# Nanobody mutations against a peptidylprolyl isomerase

Target, a peptidylprolyl isomerase from Protostomia: MGVTIEELSPGDGRTFPKKGQLVVVHYTGTLDNGDVFDSSRDRGVPFKFHLGKGEVIKGWEEGIAKMSVGQRARLTCSPDYAYGNRGHPGVIPPKATLRFDVELLRLE

Starting nanobody (both chains are numbered sequentially): EVQLQASGGGFVQPGGSLRLSCAASGYTIRSYAIGWFRQAPGKEREFVSAINTGREVTTYYADSVKGRFTISRDNSKNTVYLQMNSLRAEDTATYYCAPLILVYRDGYLGAYDYWGQGTQVTVSS

The two are predicted to dock like this:
């Protein structure tokens, strides 16, 4: 299954994240039932991570690497590419597919 | 710098109660899902409880604390609380609060910047 990408708005089509770069995004994460479990947009502060360093779930590592700067996309991450059979205690159920509305704001 | 500070710990007998507070400086706590975690010496940090941000407030608990602990949020005081009842020796740990960022592989890795000092809870006869 892995990660699938549905474009919501185009990016520049030429500037893609590279391993080690600091990636800056806004995102909203939802469960299958539509419940929001996390959102940087609700926080009002973009989220930053280093691509390819194992900091984020696998669906993000692979999915966001395929986005260009400015692109907004929906990532659908199978459980294997998210939190798997265990989930994340208290919040993400076991075997959950996670969907993320991600906007790639910039690379630093 | 943004910091979360847990307080309210102490020494208590088994069966007793404590109320922990998680106060934030530098940001509005309403905008974050907040988790309580605990760590005993020589053990890995474990999840205790969480409260989300949504229109409908949803609370989460580790199985080991369900029915004994209650998490709540008072946005007017910019504080999250953990009411701990029916305390047991195995609840002895340093308790931390942190924002949950559920894109990290561990689900709380980025929260290290917000961990603060924690507050010690000791349950013994």
């Amino acid at each position: 299954m892995g990660v699938t990408i549905e474009e919501l708005s185009p990016g520049d089509g030429r500037t893609f994240p590279k391993k080690g770069q600091l990636v800056v995004v806004h995102y909203t994460g939802t469960l299958d039932n539509g419940d929001v479990f996390d959102s940087s947009r609700d926080r009002g502060v973009p989220f930053k991570f280093h691509l390819g360093k194992g900091e984020v779930i696998k669906g993000w590592e692979e999915g966001i690497a395929k986005m260009s700067v400015g692109q907004r996309a929906r990532l659908t991450c199978s459980p294997d590419y998210a939190y798997g059979n265990r989930g994340h205690p208290g919040v993400i159920p076991p075997k959950a597919t996670l969907r993320f509305d991600v906007e790639l704001l910039r690379l630093e | 710098e943004v910091q979360l500070q847990a307080s309210g710990g102490g020494f208590v007998q088994p069966g007793g109660s404590l109320r922990l507070s998680c106060a934030a400086s530098g940001y509005t706590i309403r905008s974050y899902a907040i988790g309580w975690f605990r760590q005993a010496p020589g053990k890995e940090r474990e999840f205790v409880s969480a409260i989300n941000t949504g229109r409908e407030v949803t609370t989460y608990y580790a199985d080991s604390v369900k029915g004994r602990f209650t998490i709540s949020r008072d946005n007017s005081k910019n504080t999250v609380y953990l009411q701990m009842n029916s305390l047991r020796a195995e609840d002895t740990a340093t308790y931390y609060c942190a924002p949950l960022i559920l894109v990290y592989r561990d689900g709380y890795l980025g929260a290290y910047d917000y961990w603060g000092q924690g507050t010690q809870v000791t349950v013994s006869s």

All structures and binding outcomes here are computed, not measured.

## Leu100→Gly and Arg105→Gln

Problem: How does the starting nanobody respond to Leu100→Gly and Arg105→Gln in CDR3?

Solution: Predicted affinity decreases sharply, and no reliable pose emerges. Leu100 only grazes the target, while Arg105 forms a backbone hydrogen bond with target Glu55. Glycine may loosen the loop, but the two effects cannot be separated. The starting design remains the parent, the best design so far.

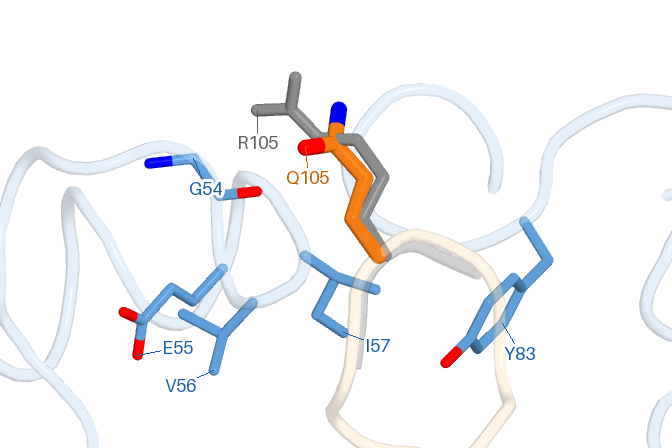
Arg105→Gln near target Glu55, Val56 and Ile57, with the old side chain gray, the new one orange and target residues blue. Dashes in these pictures mark polar contacts in a single prediction; a bond that most other predictions lack is treated as absent in the text.

## Thr58→Ser

Problem: What does Thr58→Ser do in CDR2?

Solution: Computed binding is essentially unchanged. Neither residue touches the target consistently, so the lost methyl group seems to matter little in this pose. The parent keeps threonine.

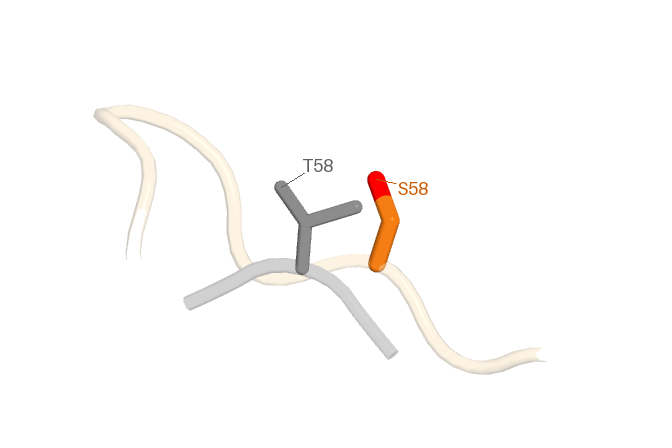
Thr58→Ser, with no target residue close enough to show.

## Tyr32→Asn and Tyr114→Phe

Problem: What follows from pairing Tyr32→Asn in CDR1 with Tyr114→Phe in CDR3?

Solution: The pair is expected to enhance affinity greatly. Tyr32 packs against target Arg43, whereas the smaller Asn32 hydrogen-bonds to target Asp38. Phe114 lies against target Arg43 and Val45, where Tyr114 has no lasting contact. The pose shifts too, bringing binder Ala33 and Asn52 onto target Val91. Neither mutation can take sole credit, and this variant becomes the parent.

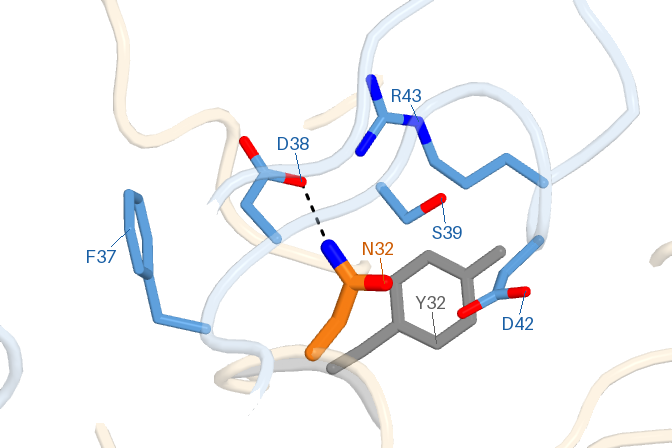
Tyr32→Asn near target Asp38, Asp42 and Arg43, with the old binder laid onto the new pose.

## Pro99→Thr and Gly107→Pro

Problem: How do Pro99→Thr and Gly107→Pro in CDR3 affect binding?

Solution: Computed binding goes down. Pro99 rests on target Arg43, which threonine hardly reaches. Pro107 touches target His88 but lacks glycine's backbone hydrogen bond to it. Moving a rigid proline may reshape the loop at either site. Neither mutation is kept.

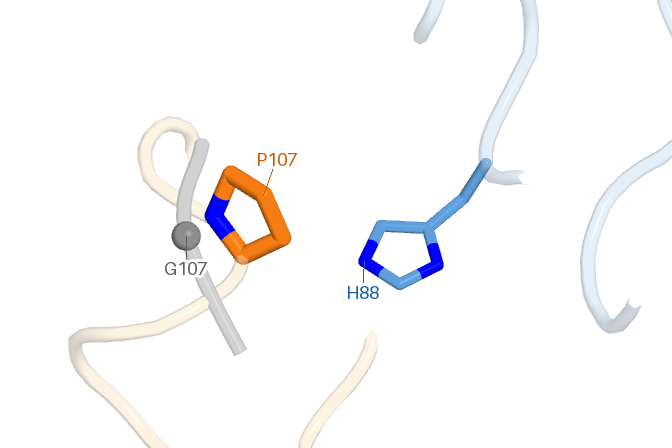
Gly107→Pro beside target His88.

## Asn32→Pro and Tyr104→Leu

Problem: What happens with Asn32→Pro in CDR1 and Tyr104→Leu in CDR3?

Solution: Together they are predicted to weaken binding greatly. Proline cannot supply Asn32's hydrogen bond to target Asp38, and binder Ser31 loses its bond to target Asp42. Leu104 retains tyrosine's contacts with target Phe47 and Tyr83. The visible losses center on CDR1, but either mutation could contribute. The parent stays.

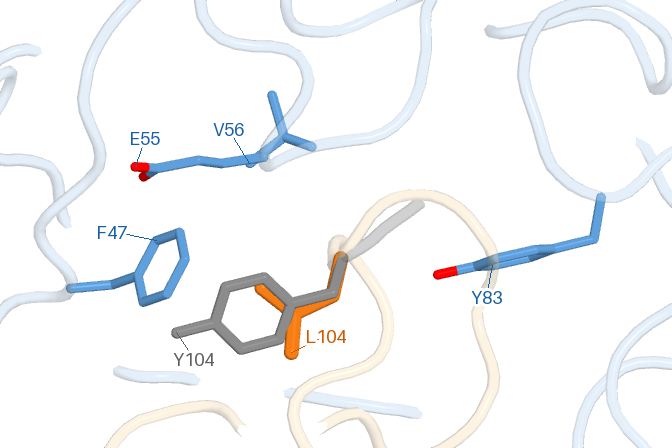
Tyr104→Leu near target Phe47 and Tyr83.

## Ile101→Leu

Problem: What is the effect of Ile101→Leu in CDR3?

Solution: Predicted affinity decreases steeply. Both isomers pack against target Phe47, and leucine also reaches target Arg43, so the contacts do not explain the drop. Isoleucine's branch near the backbone may help hold the loop's shape. Ile101 is retained.

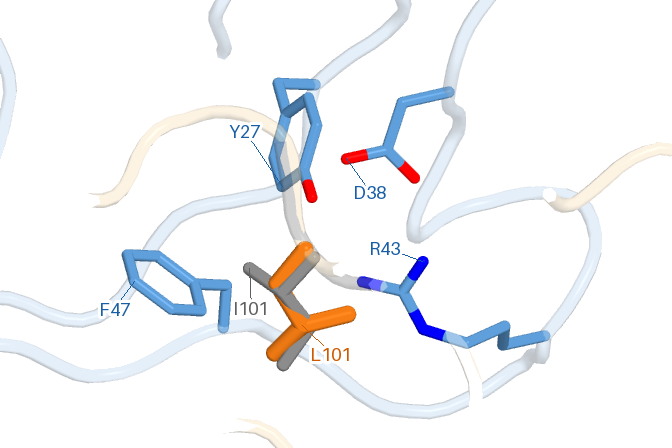
Ile101→Leu near target Arg43 and Phe47.

## Gly107→Tyr

Problem: How does Gly107→Tyr in CDR3 fare?

Solution: It is expected to reduce affinity. Like proline, tyrosine trades the backbone hydrogen bond to target His88 for packing. Binder Tyr108 also loses its bond to the backbone of target Pro89. This stretch probably needs a conformation that glycine adopts most easily, and Gly107 stays.

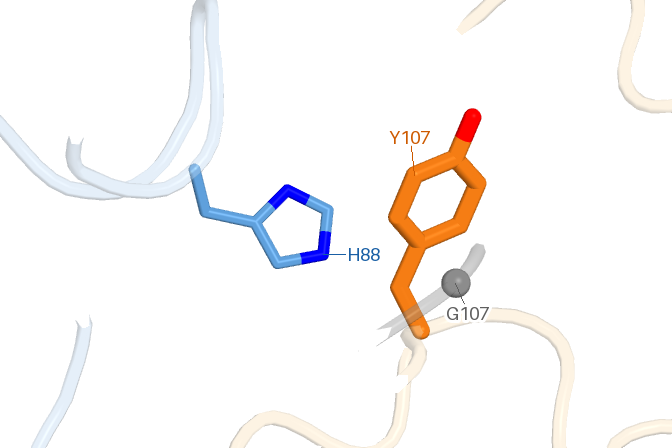
Gly107→Tyr beside target His88.

## Thr53→Ile and Leu102→Pro

Problem: What comes of Thr53→Ile in CDR2 with Leu102→Pro in CDR3?

Solution: Computed binding goes down a long way. Ile53 loses threonine's contact with target Phe37. Pro102 still packs against target Phe37 and Val91 but, having no backbone NH, loses leucine's hydrogen bond to target Asp38. Either loss could matter, and both mutations are dropped.

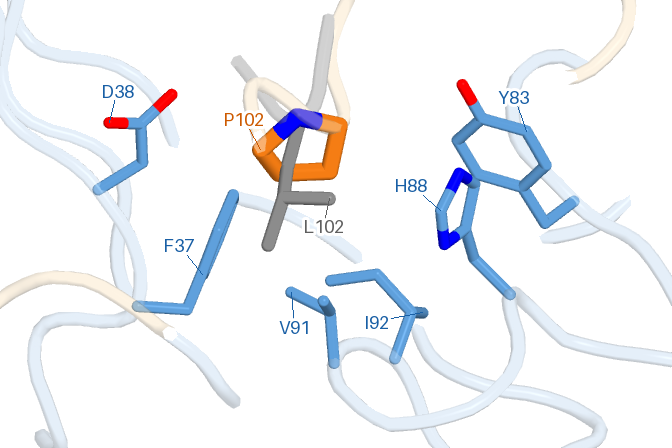
Leu102→Pro among target Phe37, Asp38, Val91 and Ile92.

## Tyr104→Gly and Phe114→Tyr

Problem: How does the parent respond to Tyr104→Gly and Phe114→Tyr in CDR3?

Solution: This variant is predicted to weaken binding severely. Gly104 keeps the backbone bond to target Tyr83 but has no side chain to lay against target Phe47. Tyr114 leaves target Val45 and only brushes Arg43. Two packing sites suffer at once, and the parent is unchanged.

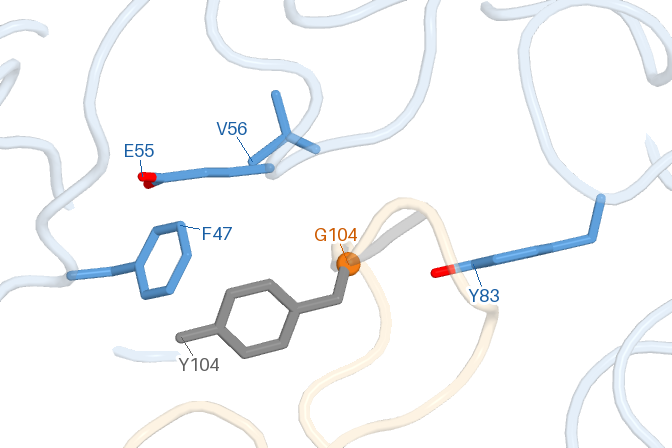
Tyr104→Gly near target Phe47 and Tyr83.

## Leu102→Pro and Tyr108→Leu

Problem: What do Leu102→Pro and Tyr108→Leu do together in CDR3?

Solution: Predicted affinity decreases greatly. Pro102 again lacks the backbone bond to target Asp38. Tyr108 packs against target His88 and hydrogen-bonds to the backbone of Pro89, whereas leucine, with no ring or hydroxyl, scarcely meets His88. Their separate costs are unknown, and neither is carried forward.

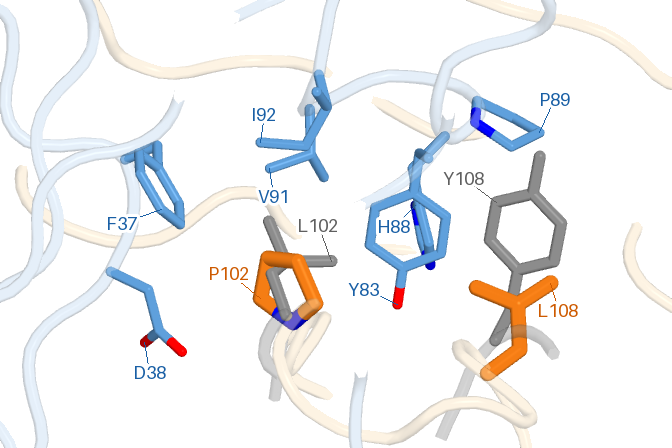
Leu102→Pro and Tyr108→Leu near target Asp38, His88 and Pro89.

## Thr53→Ser

Problem: What is the effect of Thr53→Ser in CDR2?

Solution: Computed binding goes up. Threonine packs against target Phe37, while serine hydrogen-bonds to the backbone of target Val36. Shedding the methyl group probably lets the hydroxyl reach this partner, a bond isoleucine cannot offer. This variant becomes the parent.

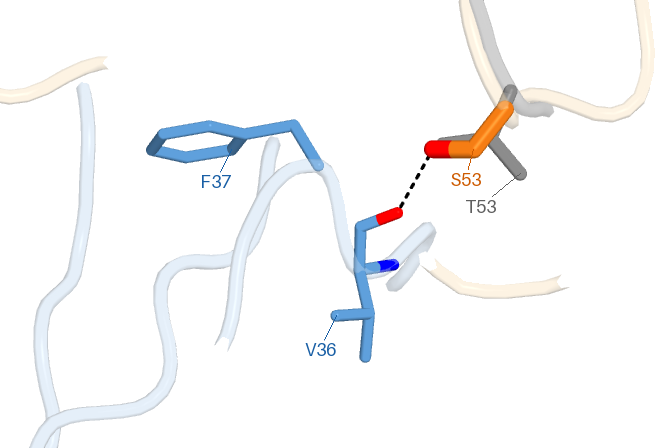
Thr53→Ser beside target Val36 and Phe37.

## Tyr104→Asn

Problem: How does Tyr104→Asn in CDR3 fare?

Solution: It is expected to reduce affinity substantially. Asparagine keeps the backbone bond to target Tyr83 and adds a hydrogen bond to the backbone of target Glu55, but gives up packing on target Phe47. The new bond apparently cannot replace an aromatic ring, so Tyr104 stays.

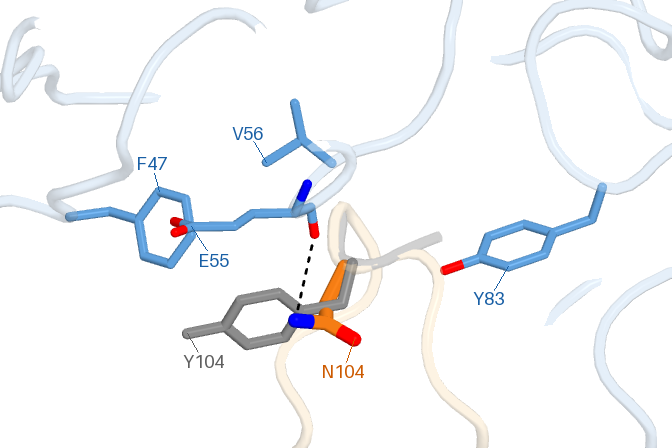
Tyr104→Asn near target Phe47, Glu55 and Tyr83.

## Ser31→Asn

Problem: What does Ser31→Asn do in CDR1?

Solution: Predicted affinity increases. Asparagine preserves serine's hydrogen bond to target Asp42, packs against target Val36 and Asp42, and gains a backbone-to-backbone bond with target Asp38. The longer polar side chain seems to seat CDR1 more snugly. This variant is the new parent.

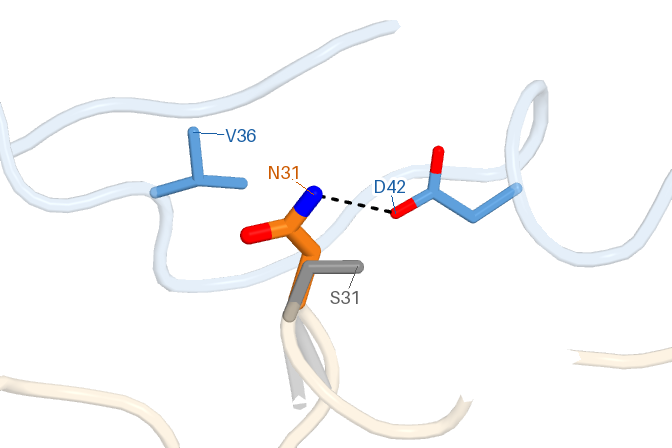
Ser31→Asn beside target Val36 and Asp42.

## Asn32→Asp

Problem: What follows from Asn32→Asp in CDR1?

Solution: Computed binding goes down sharply. Aspartate forms a salt bridge with target Arg43, but loses the hydrogen bond to target Asp38 and puts a negative charge near both Asp38 and Asp42. The lost bond and the repulsion likely outweigh the bridge. Asn32 stays.

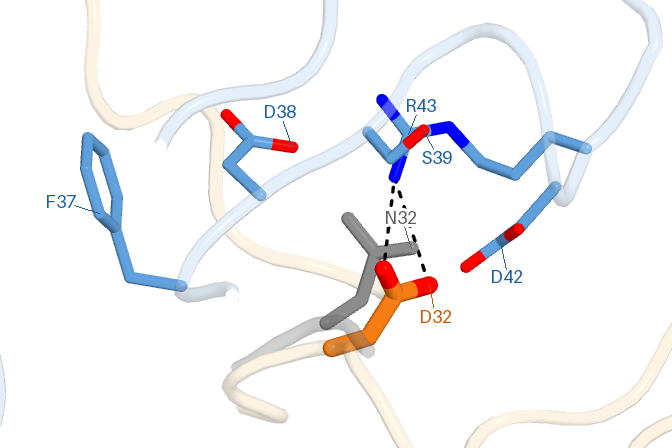
Asn32→Asp among target Asp38, Asp42 and Arg43.

## Asn32→Val and Leu102→Tyr

Problem: What happens with Asn32→Val in CDR1 and Leu102→Tyr in CDR3?

Solution: The pair is predicted to weaken binding greatly. Val32 touches target Asp42 but cannot replace the bond to Asp38, and binder Asn31 loses its bond to Asp42. Tyr102 keeps leucine's contacts and adds target His88. This points toward CDR1, though tyrosine's bulk may also cost something. The parent is retained.

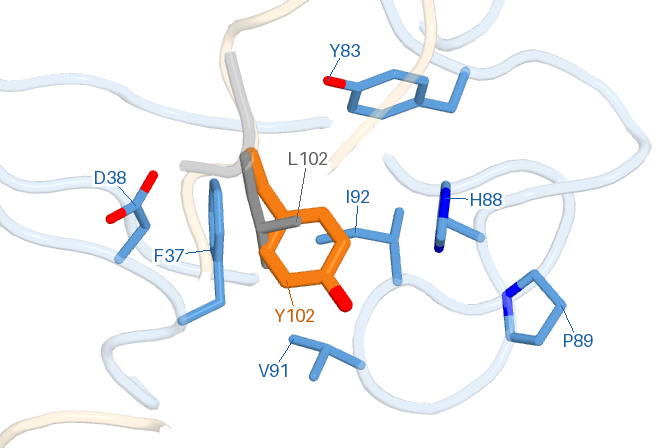
Leu102→Tyr among target Phe37, His88, Val91 and Ile92.

## Val103→Asn

Problem: How does Val103→Asn in CDR3 affect binding?

Solution: Predicted affinity decreases steeply. Valine sits in an aromatic pocket of target Tyr27, Phe47, Trp60 and Phe100. Asparagine hydrogen-bonds to that Tyr27 but loses Phe100, and binder Leu102, Gly107 and Tyr108 each lose a hydrogen bond. Burying a polar amide here is probably costly, and Val103 stays.

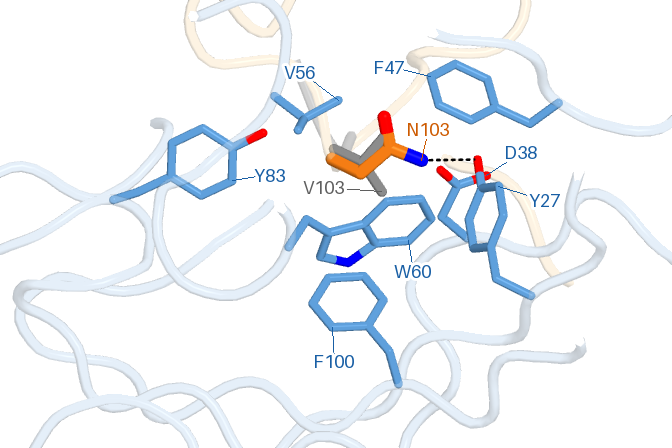
Val103→Asn among target Tyr27, Phe47, Trp60 and Phe100.

## Tyr104→Glu

Problem: What is the effect of Tyr104→Glu in CDR3?

Solution: It is expected to reduce affinity greatly. Glutamate keeps tyrosine's contacts with target Phe47 and Tyr83, and only binder Leu102's packing on target Ile92 disappears, so contacts explain little. Every replacement tried at 104 lacks an aromatic ring, which suggests the ring itself matters. The parent stays.

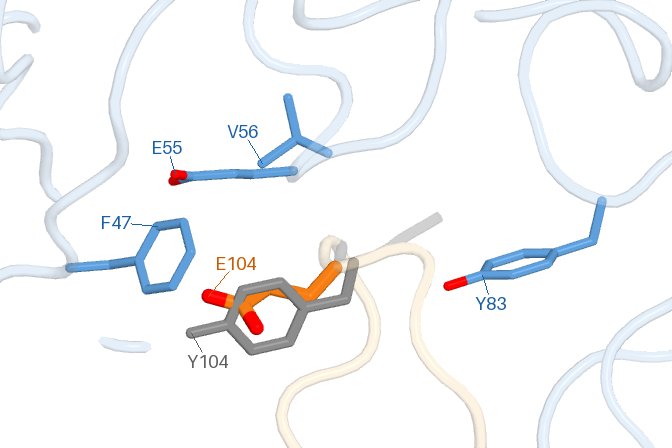
Tyr104→Glu near target Phe47, Glu55 and Tyr83.

## The final design

The best design carries Ser31→Asn, Tyr32→Asn, Thr53→Ser and Tyr114→Phe. Its predicted affinity is far above the starting nanobody's, and its interface is modelled with confidence.

Final sequence: EVQLQASGGGFVQPGGSLRLSCAASGYTIRNNAIGWFRQAPGKEREFVSAINSGREVTTYYADSVKGRFTISRDNSKNTVYLQMNSLRAEDTATYYCAPLILVYRDGYLGAYDFWGQGTQVTVSS

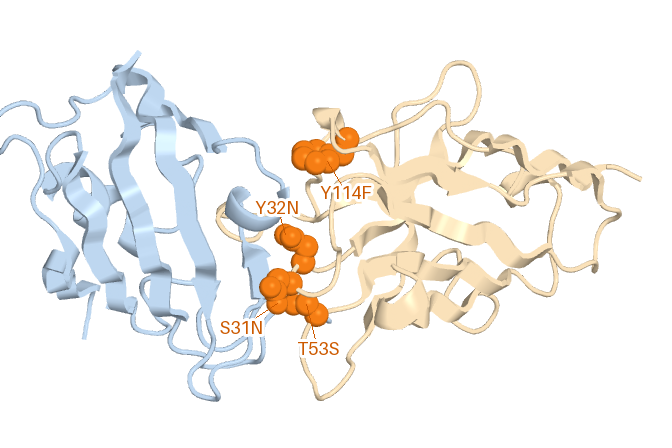
The final complex, with the target pale blue, the binder pale orange and side chains that differ from the start as orange spheres.

## What this target wants from a binder

The predictions favor a CDR3 with hydrophobic side chains and a hydrogen-bonding backbone. Binder Val103 fills the aromatic pocket, Ile101 and Tyr104 pack against target Phe47, and Leu102 covers target Phe37, Val91 and Ile92. The loop's backbone bonds to target Asp38, Glu55, Ile57, Tyr83 and His88. Binder Gly107 and Tyr108 suit the target's His88–Pro89 loop, while Pro99 and Phe114 rest on target Arg43.

Along the target's Val36–Asp42 stretch, the predictions favor small, neutral hydrogen bonders: binder Asn31, Asn32 and Ser53.

They disfavor negative charge at binder position 32, a polar amide at 103, leucine at 101, losing the ring at 104, replacing Gly107, and probably proline at 102. An added contact or salt bridge is no guarantee of higher predicted affinity.